Q: The target is O-glycoside alpha-1,2-mannosyltransferase homolog 6 (omh6) from Schizosaccharomyces pombe: MYFLILFSSNAELGEVLRTMRSVEDRFNKRFHYPWTFYGMDEFTEYFMSTTSTIASGHCEYGTKGITYTNHLQFILTISYLVHWDLSQVKPLVENNRLYQQRADALAQENLSYVYSPLFHSFQDWVVRSLLYHPQLEYDYVWRIEPGLKLVCEEKKDIFSTFKDSDIVFTNHVCERKHSGIYAMEEAIEEYKILNTQGDFSNIWVYSNNYTYCKYWPFNEILSLKQIRHNQTYTNLINYLLGSGGTYYHRWTESDILSAAFGVLRARANHMESVGFFLNDDVHYCPETIPYTGRCACL

The starting nanobody is: EVQLLESGGGEVQPGGSLRLSCAASGFTFSRYYISWYRQAPGKQREWVSTITSGGNTNYAKSVKGRFTISRDNAKNTLYLQMSSLRAEDTAVYYCAADTPYFGEWSYRSYDYWGQGTLVTVKP

Backbone model:
């Protein structure tokens, strides 16, 4: 099992180090779980040497760099980024009229990043990486946002506490459904017609005609073993990815994963015992705080 | 307050060149991925080019080989060097700043837009 930091960059090194110091001091110095770093740019020697010095476990560094368009120099190494670049999105972007018509409509719905092929390809890449990346052979991954800090010392192994879960979540987020979300619901109804297995009545954590709620992805534990080795999961997720919905409908990776967890009735548990800050703001204080845990909860 | 201010637009003959600038303030410019977009009259806004915080570049197929994106982090300025200009390059050009994190609820995942600068390539 390992810790996973997604969306780190060389410019974020300060926040990464503060997060690592907190997680190492309050948890990982006892368990020595590995750290995996993914970034859009190649990590510098300074980033790698500094982070590896703090870690009590093995460190691995992957990049999704846009710079791999003409040179596949890291594709066949232990480094990540074998198959991601903007050249794989060129047919979608250059089939301009449909892509841009939907982007303009989505922009009128007050959505961010509707014109960004970088954003759209990144959402697609995250989901594909969780399914297929050869270096993610762990049973569980803890997704940690840079800037996260633990409130208390965690003496119990958080992974063993939740080992029967498909997802361990910290929060739900509820939003107004945009036209892309209605398109995802339609795609799932079509998938249901083509497939007789599963319970397709509950797509979201909660929803009504105008609102949907999904898992907040910035502090969560995922069972990669379950996601990767359950063909019902992989079949549905690949169907959604194959539609091009991250490009044409501005689906996020959390939209796709939360819908799959809902449709497939994933075993979800709340990370209620683990308090955390994000960027120096208390986001969650557990109800029971051990006085011996060196806790700082407001 | 965040500001992105484009300049350098104007009229040019086919085959000509222009250099656009985008002056940024109110945020840590060096941490952001910065992009150029354009919108032709009666057309939808389209992506042109992106430069990452690490200096890696990508281009739309329609401009690759003719346009060059660059940044000067000391001056908080983004550039677009345009050459071999064509009539279809006529548009309002916008700069936009994205974070390196693309989660829609991350407080670090904001996009900022400039007001635009008009480029006209005569037929």

Where is the site?

A: Numbering each chain sequentially, it includes target residues F7 to E15, D41, S112 to Q123, E145, F218 and D281. Structures and outcomes alike come from computer prediction, with nothing measured in a lab.

Q: The starting binder has no reliable pose to give contacts. What happens to predicted affinity with R31->H, K61->E, E104->D and W105->L?

A: It rises, making this variant the parent for further substitutions. In CDR3, D104 forms a salt bridge with target K214, and L105 grazes target F218. CDR1's H31 and framework E61 hydrogen-bond to target A11 and E94 respectively. No single substitution can be credited.

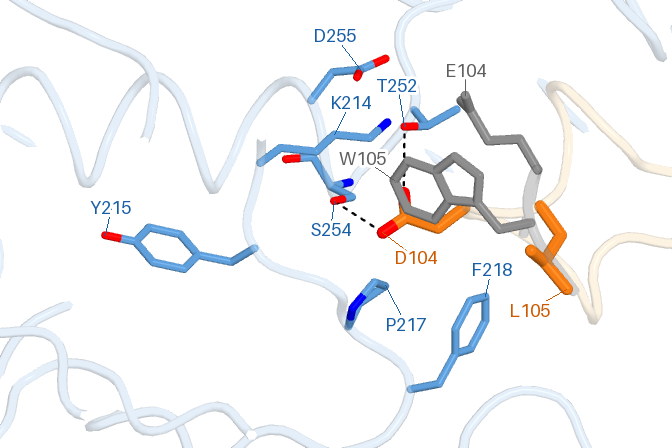
E104->D and W105->L near target K214 and F218, with old side chains gray, new ones orange and target residues blue. Here and below, any dashes link polar atoms that lie close in one sampled model; the text counts only contacts that most of the models share.

Q: Binder P100, Y101 and D104 contact target F122, F7 and K214 respectively. Which way do P100->L, Y101->W and D104->E push predicted binding?

A: Sharply downward, leaving no dependable pose. The loop may need proline's rigidity or tyrosine's fit.

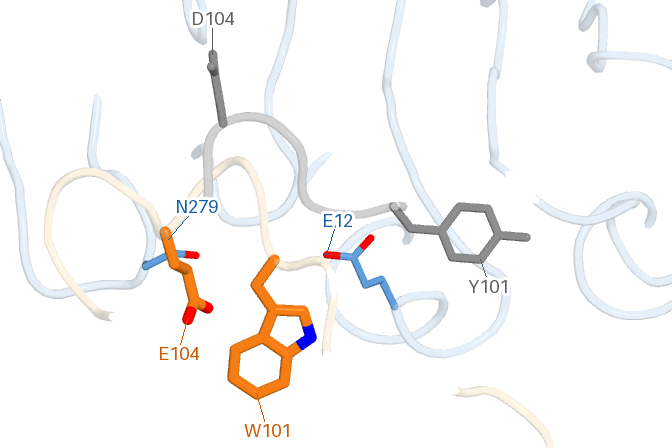
D104->E and Y101->W near target E12 and N279, with the parent overlaid.

Q: Binder A97 grazes target Y113, and D104 pairs with target K214. What is expected from A97->R with D104->E?

A: Probably improved binding, and both are kept. The pose shifts, bringing binder W47 against target L86. R97 still only grazes, while E104 loses the salt bridge and nears like-charged target E175, so the contacts explain little.

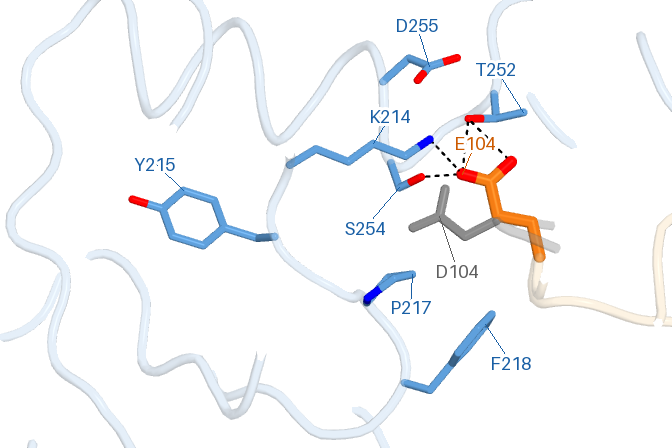
D104->E near target K214, F218 and S254.

Q: Binder R97 brushes target Y113, and S106 has no lasting contact. If the parent acquires R97->A and S106->G, where would predicted binding move?

A: Far downward, most likely, with no trustworthy pose. Glycine may loosen CDR3, though either substitution could be responsible.

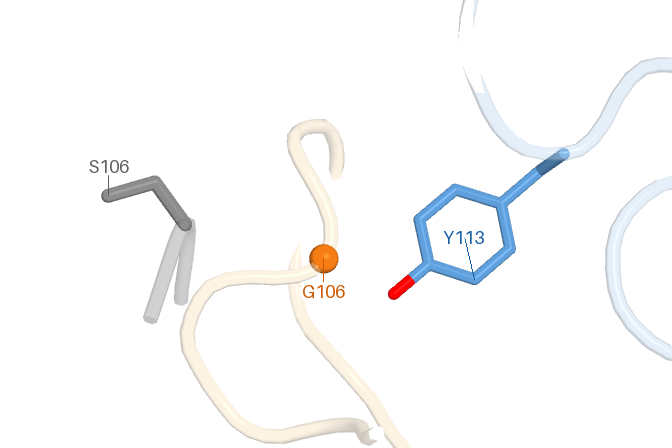
S106->G near target Y113, with the parent overlaid.

Q: Binder Y101 hydrogen-bonds to target E145. Gain, loss or no change from Y101->R with R97->A?

A: A large predicted loss, without a settled pose. Both variants replacing Y101 fare badly, suggesting its ring and hydroxyl matter, although neither isolates it.

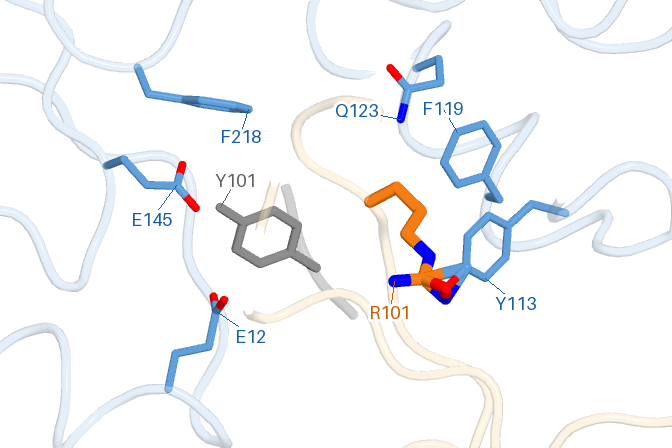
Y101->R near target E12, F119 and E145.

Q: Binder D98 hydrogen-bonds to target S116 and rests against L118. Would the variant with D98->E and R97->A bind weaker or stronger?

A: Probably neither; the predictions are roughly equal, so the parent stays. The pose shifts and A97 loses contact, but E98 keeps both partners. Unless E98 compensates, losing R97 alone seems unlikely to explain the preceding collapses.

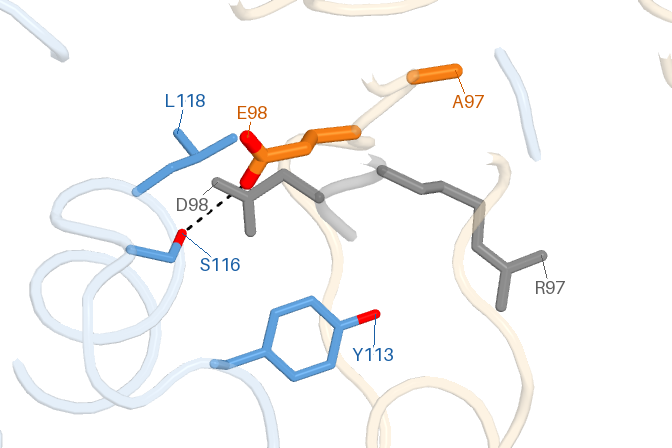
D98->E and R97->A near target Y113, S116 and L118.

Q: Binder H31 lies against target A11. What happens to predicted affinity with H31->R and R97->A?

A: It falls steeply, and the pose becomes uncertain. Long, charged arginine may fit poorly at this CDR1 position.

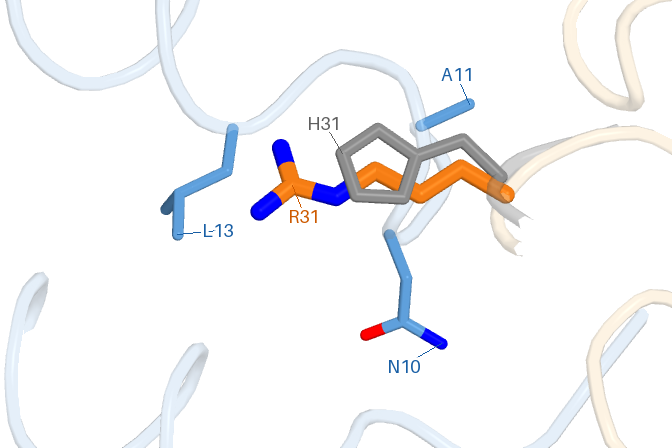
H31->R near target N10, A11 and L13, with the parent overlaid.

Q: Binder H31 meets target A11, CDR2's N56 bonds to target D41, and E104 and L105 touch target F218. Which way do H31->S, N56->S, E104->Y and L105->K push predicted binding?

A: Upward, giving a new parent. Y104 nestles among target E145, W216, F218, L278 and V282, hydrogen-bonding to D281. K105 forms salt bridges with target E12 and E15. S56 keeps its bond, while S31 loses contact. An aromatic ring and a positive charge plausibly suit this hydrophobic patch bordered by acids.

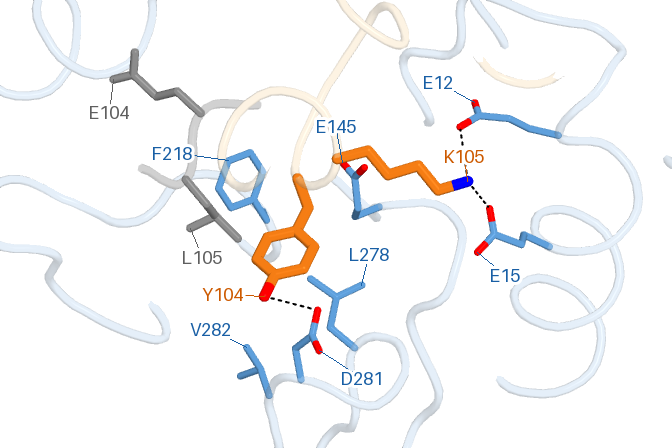
E104->Y and L105->K near target E12, E15, F218 and D281, with the parent overlaid.

Q: Binder S31 lacks a partner, S56 bonds to target D41, and N58 grazes target W84. S109 bonds to target Y113, which Y110 brushes. What is expected from S31->H, S56->N, N58->Y, S109->G and Y110->S?

A: Probably slightly improved binding, and all carry forward. H31 regains target A11 and Y58 meets target L86, perhaps offsetting the hydrogen bonds lost at binder positions 56 and 109.

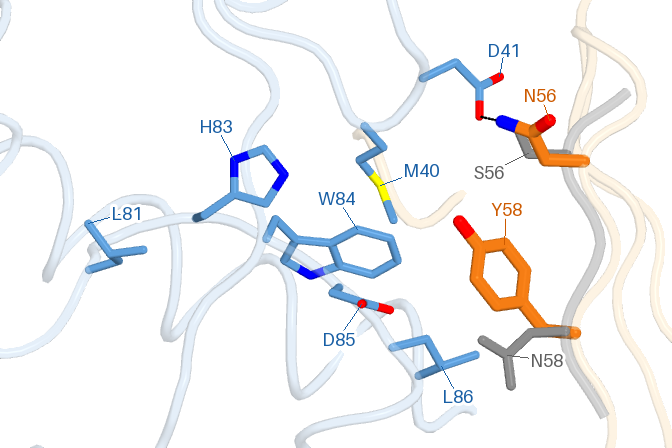
N58->Y and S56->N near target D41, W84 and L86.

Q: Binder Y58 touches target L86, while Y107 contacts target V173, E175 and F218. If the parent acquires Y58->N and Y107->H, where would predicted binding move?

A: Probably nowhere, so neither is kept. H107 retains only target F218, while N58 keeps L86 and bonds to target S87's backbone, possibly compensating.

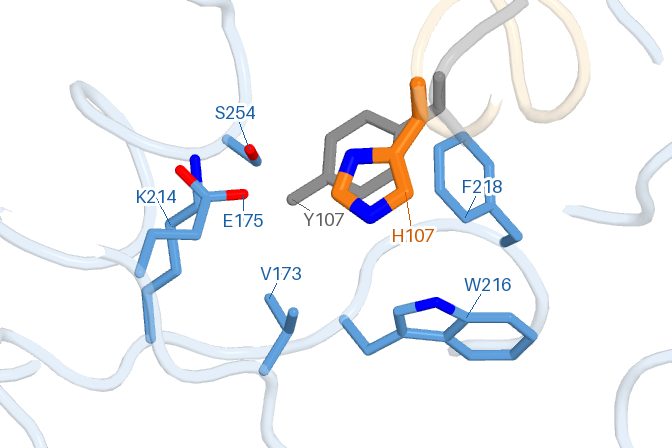
Y107->H near target V173, E175 and F218.

Q: Binder T50 has no stable partner, Y58 touches target L86, and G103 skims target E145 and F218. Gain, loss or no change from T50->V, Y58->N and G103->S?

A: A predicted gain, and this becomes the parent. All three touch only lightly, CDR2's V50 at target L118. The benefit may be indirect, since binder P100 now reaches target W84 and F102 reaches target T252.

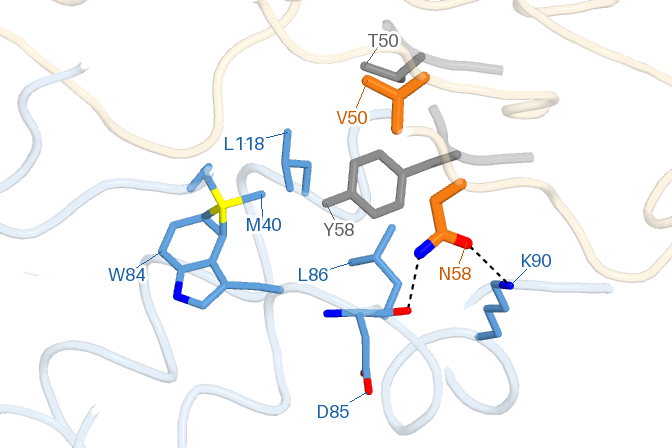
Y58->N and T50->V near target W84, L86 and L118.

Q: Binder T99 leans on target Y113, and S103 skims target E145 and F218. Would the variant with T99->V and S103->G bind weaker or stronger?

A: Roughly equally, by prediction, so the parent stands. V99 adds target F119, but the pose shifts and binder P100 loses packing, perhaps cancelling the benefit.

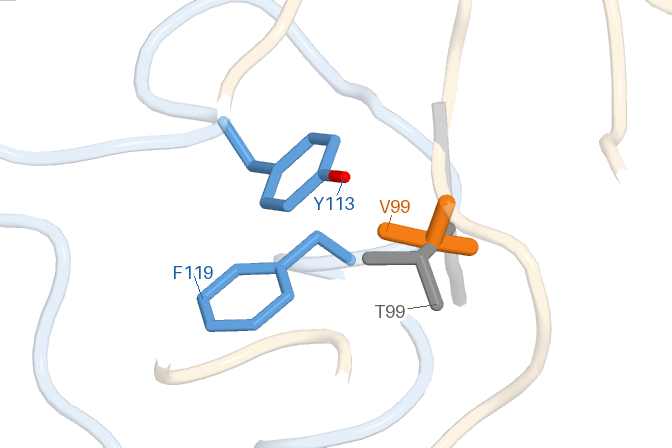
T99->V near target Y113 and F119.

Q: Binder Y107 hydrogen-bonds to target E175, and D111 to target Y113's backbone. What happens to predicted affinity with Y107->F, D111->Y and S103->G?

A: It falls. The pose shifts, with F107 against target F119, F218 and T252, and Y111 against target Y113. Both hydrogen bonds vanish. Since the H107 variant tolerates losing the first, position 111 is the likelier cause.

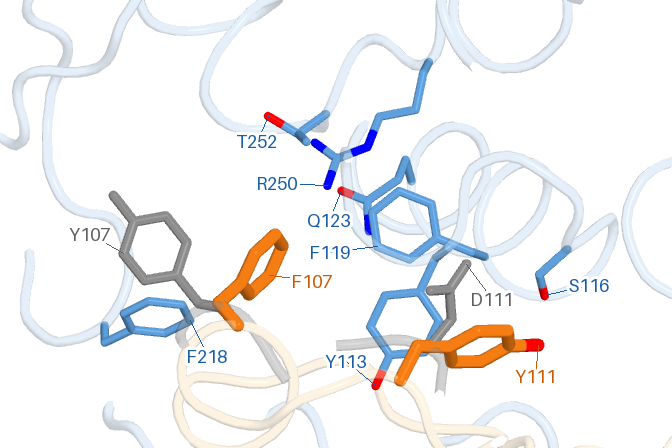
Y107->F and D111->Y near target Y113, F119 and F218.

Q: Binder K105 pairs with target E15, and S106 brushes target Y113. Which way do K105->R, S106->T and S103->G push predicted binding?

A: Nowhere; it stays put, as does the parent. R105 pairs with target E12 instead, and T106 gains packing and a backbone hydrogen bond at target Y113. Either positive side chain seems to serve.

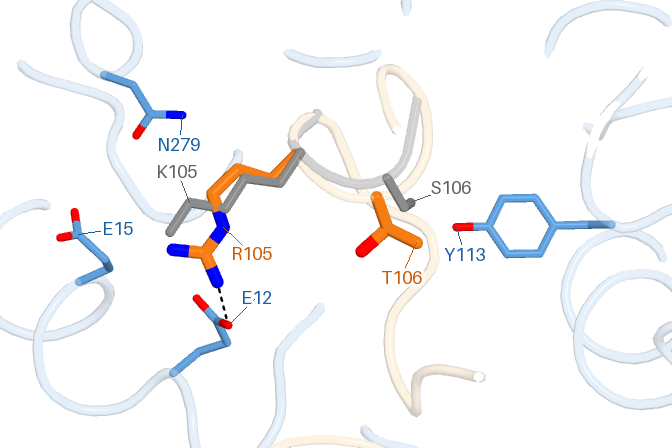
K105->R and S106->T near target E12, E15 and Y113.

Q: Binder Y107 sits against target V173, E175 and F218. What is expected from Y107->W with S103->G?

A: Probably unchanged binding, so neither is adopted. W107 keeps the bond to target E175 and adds W216, while binder T99 and P100 lose packing. This position apparently accepts several polar aromatic rings.

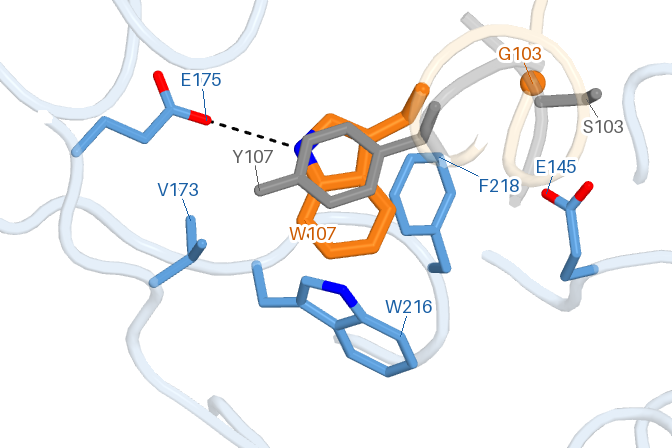
Y107->W and S103->G near target E175, W216 and F218.

Q: Binder D111 touches target S112 and bonds to Y113's backbone. If the parent acquires D111->E and S103->G, where would predicted binding move?

A: Slightly upward, most likely, and both are kept. E111 preserves those contacts, while binder Y33 replaces T52 in bonding to target D41. The longer acid may allow a small adjustment, but the cause is unclear.

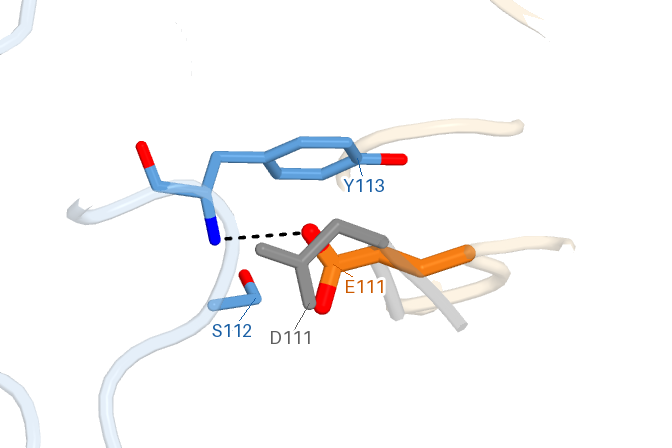
D111->E near target S112 and Y113.

Q: Which design is best overall?

A: That variant, with a confident modelled interface and predicted binding far better than the start: EVQLLESGGGEVQPGGSLRLSCAASGFTFSHYYISWYRQAPGKQREWVSVITSGGNTNYAESVKGRFTISRDNAKNTLYLQMSSLRAEDTAVYYCARDTPYFGYKSYRGSEYWGQGTLVTVKP

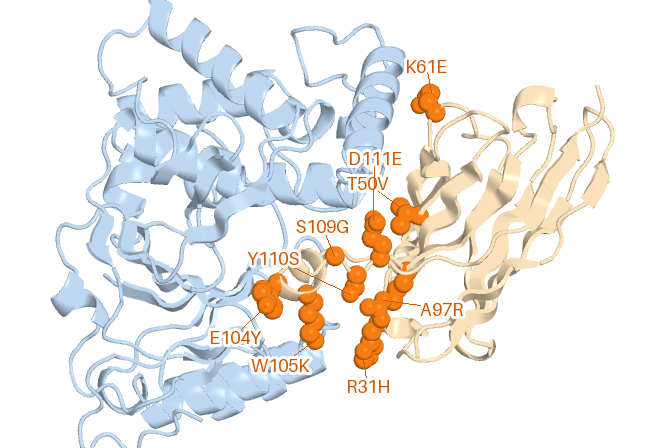
The whole complex, with the target pale blue, the binder pale orange and side chains differing from the start as orange spheres.

Q: What does this target want from a binder?

A: The predictions favor an aromatic CDR3: Y101 against target F7, F122 and E145, F102 against target Y113, L118 and F119, and Y104 among target W216, F218 and D281. They also favor a positive residue at binder 105 facing target E12 or E15, a polar aromatic at 107, and an acid at 111 bonding to target Y113's backbone. Around these, binder H31 meets target A11, Y33 and S53 bond to target D41, and framework Y37, Q44 and R45 cover target Y115.

They argue against replacing binder P100 or Y101, and against arginine at 31, glycine at 106 or tyrosine at 111, though each warning rests on substitutions made in combination.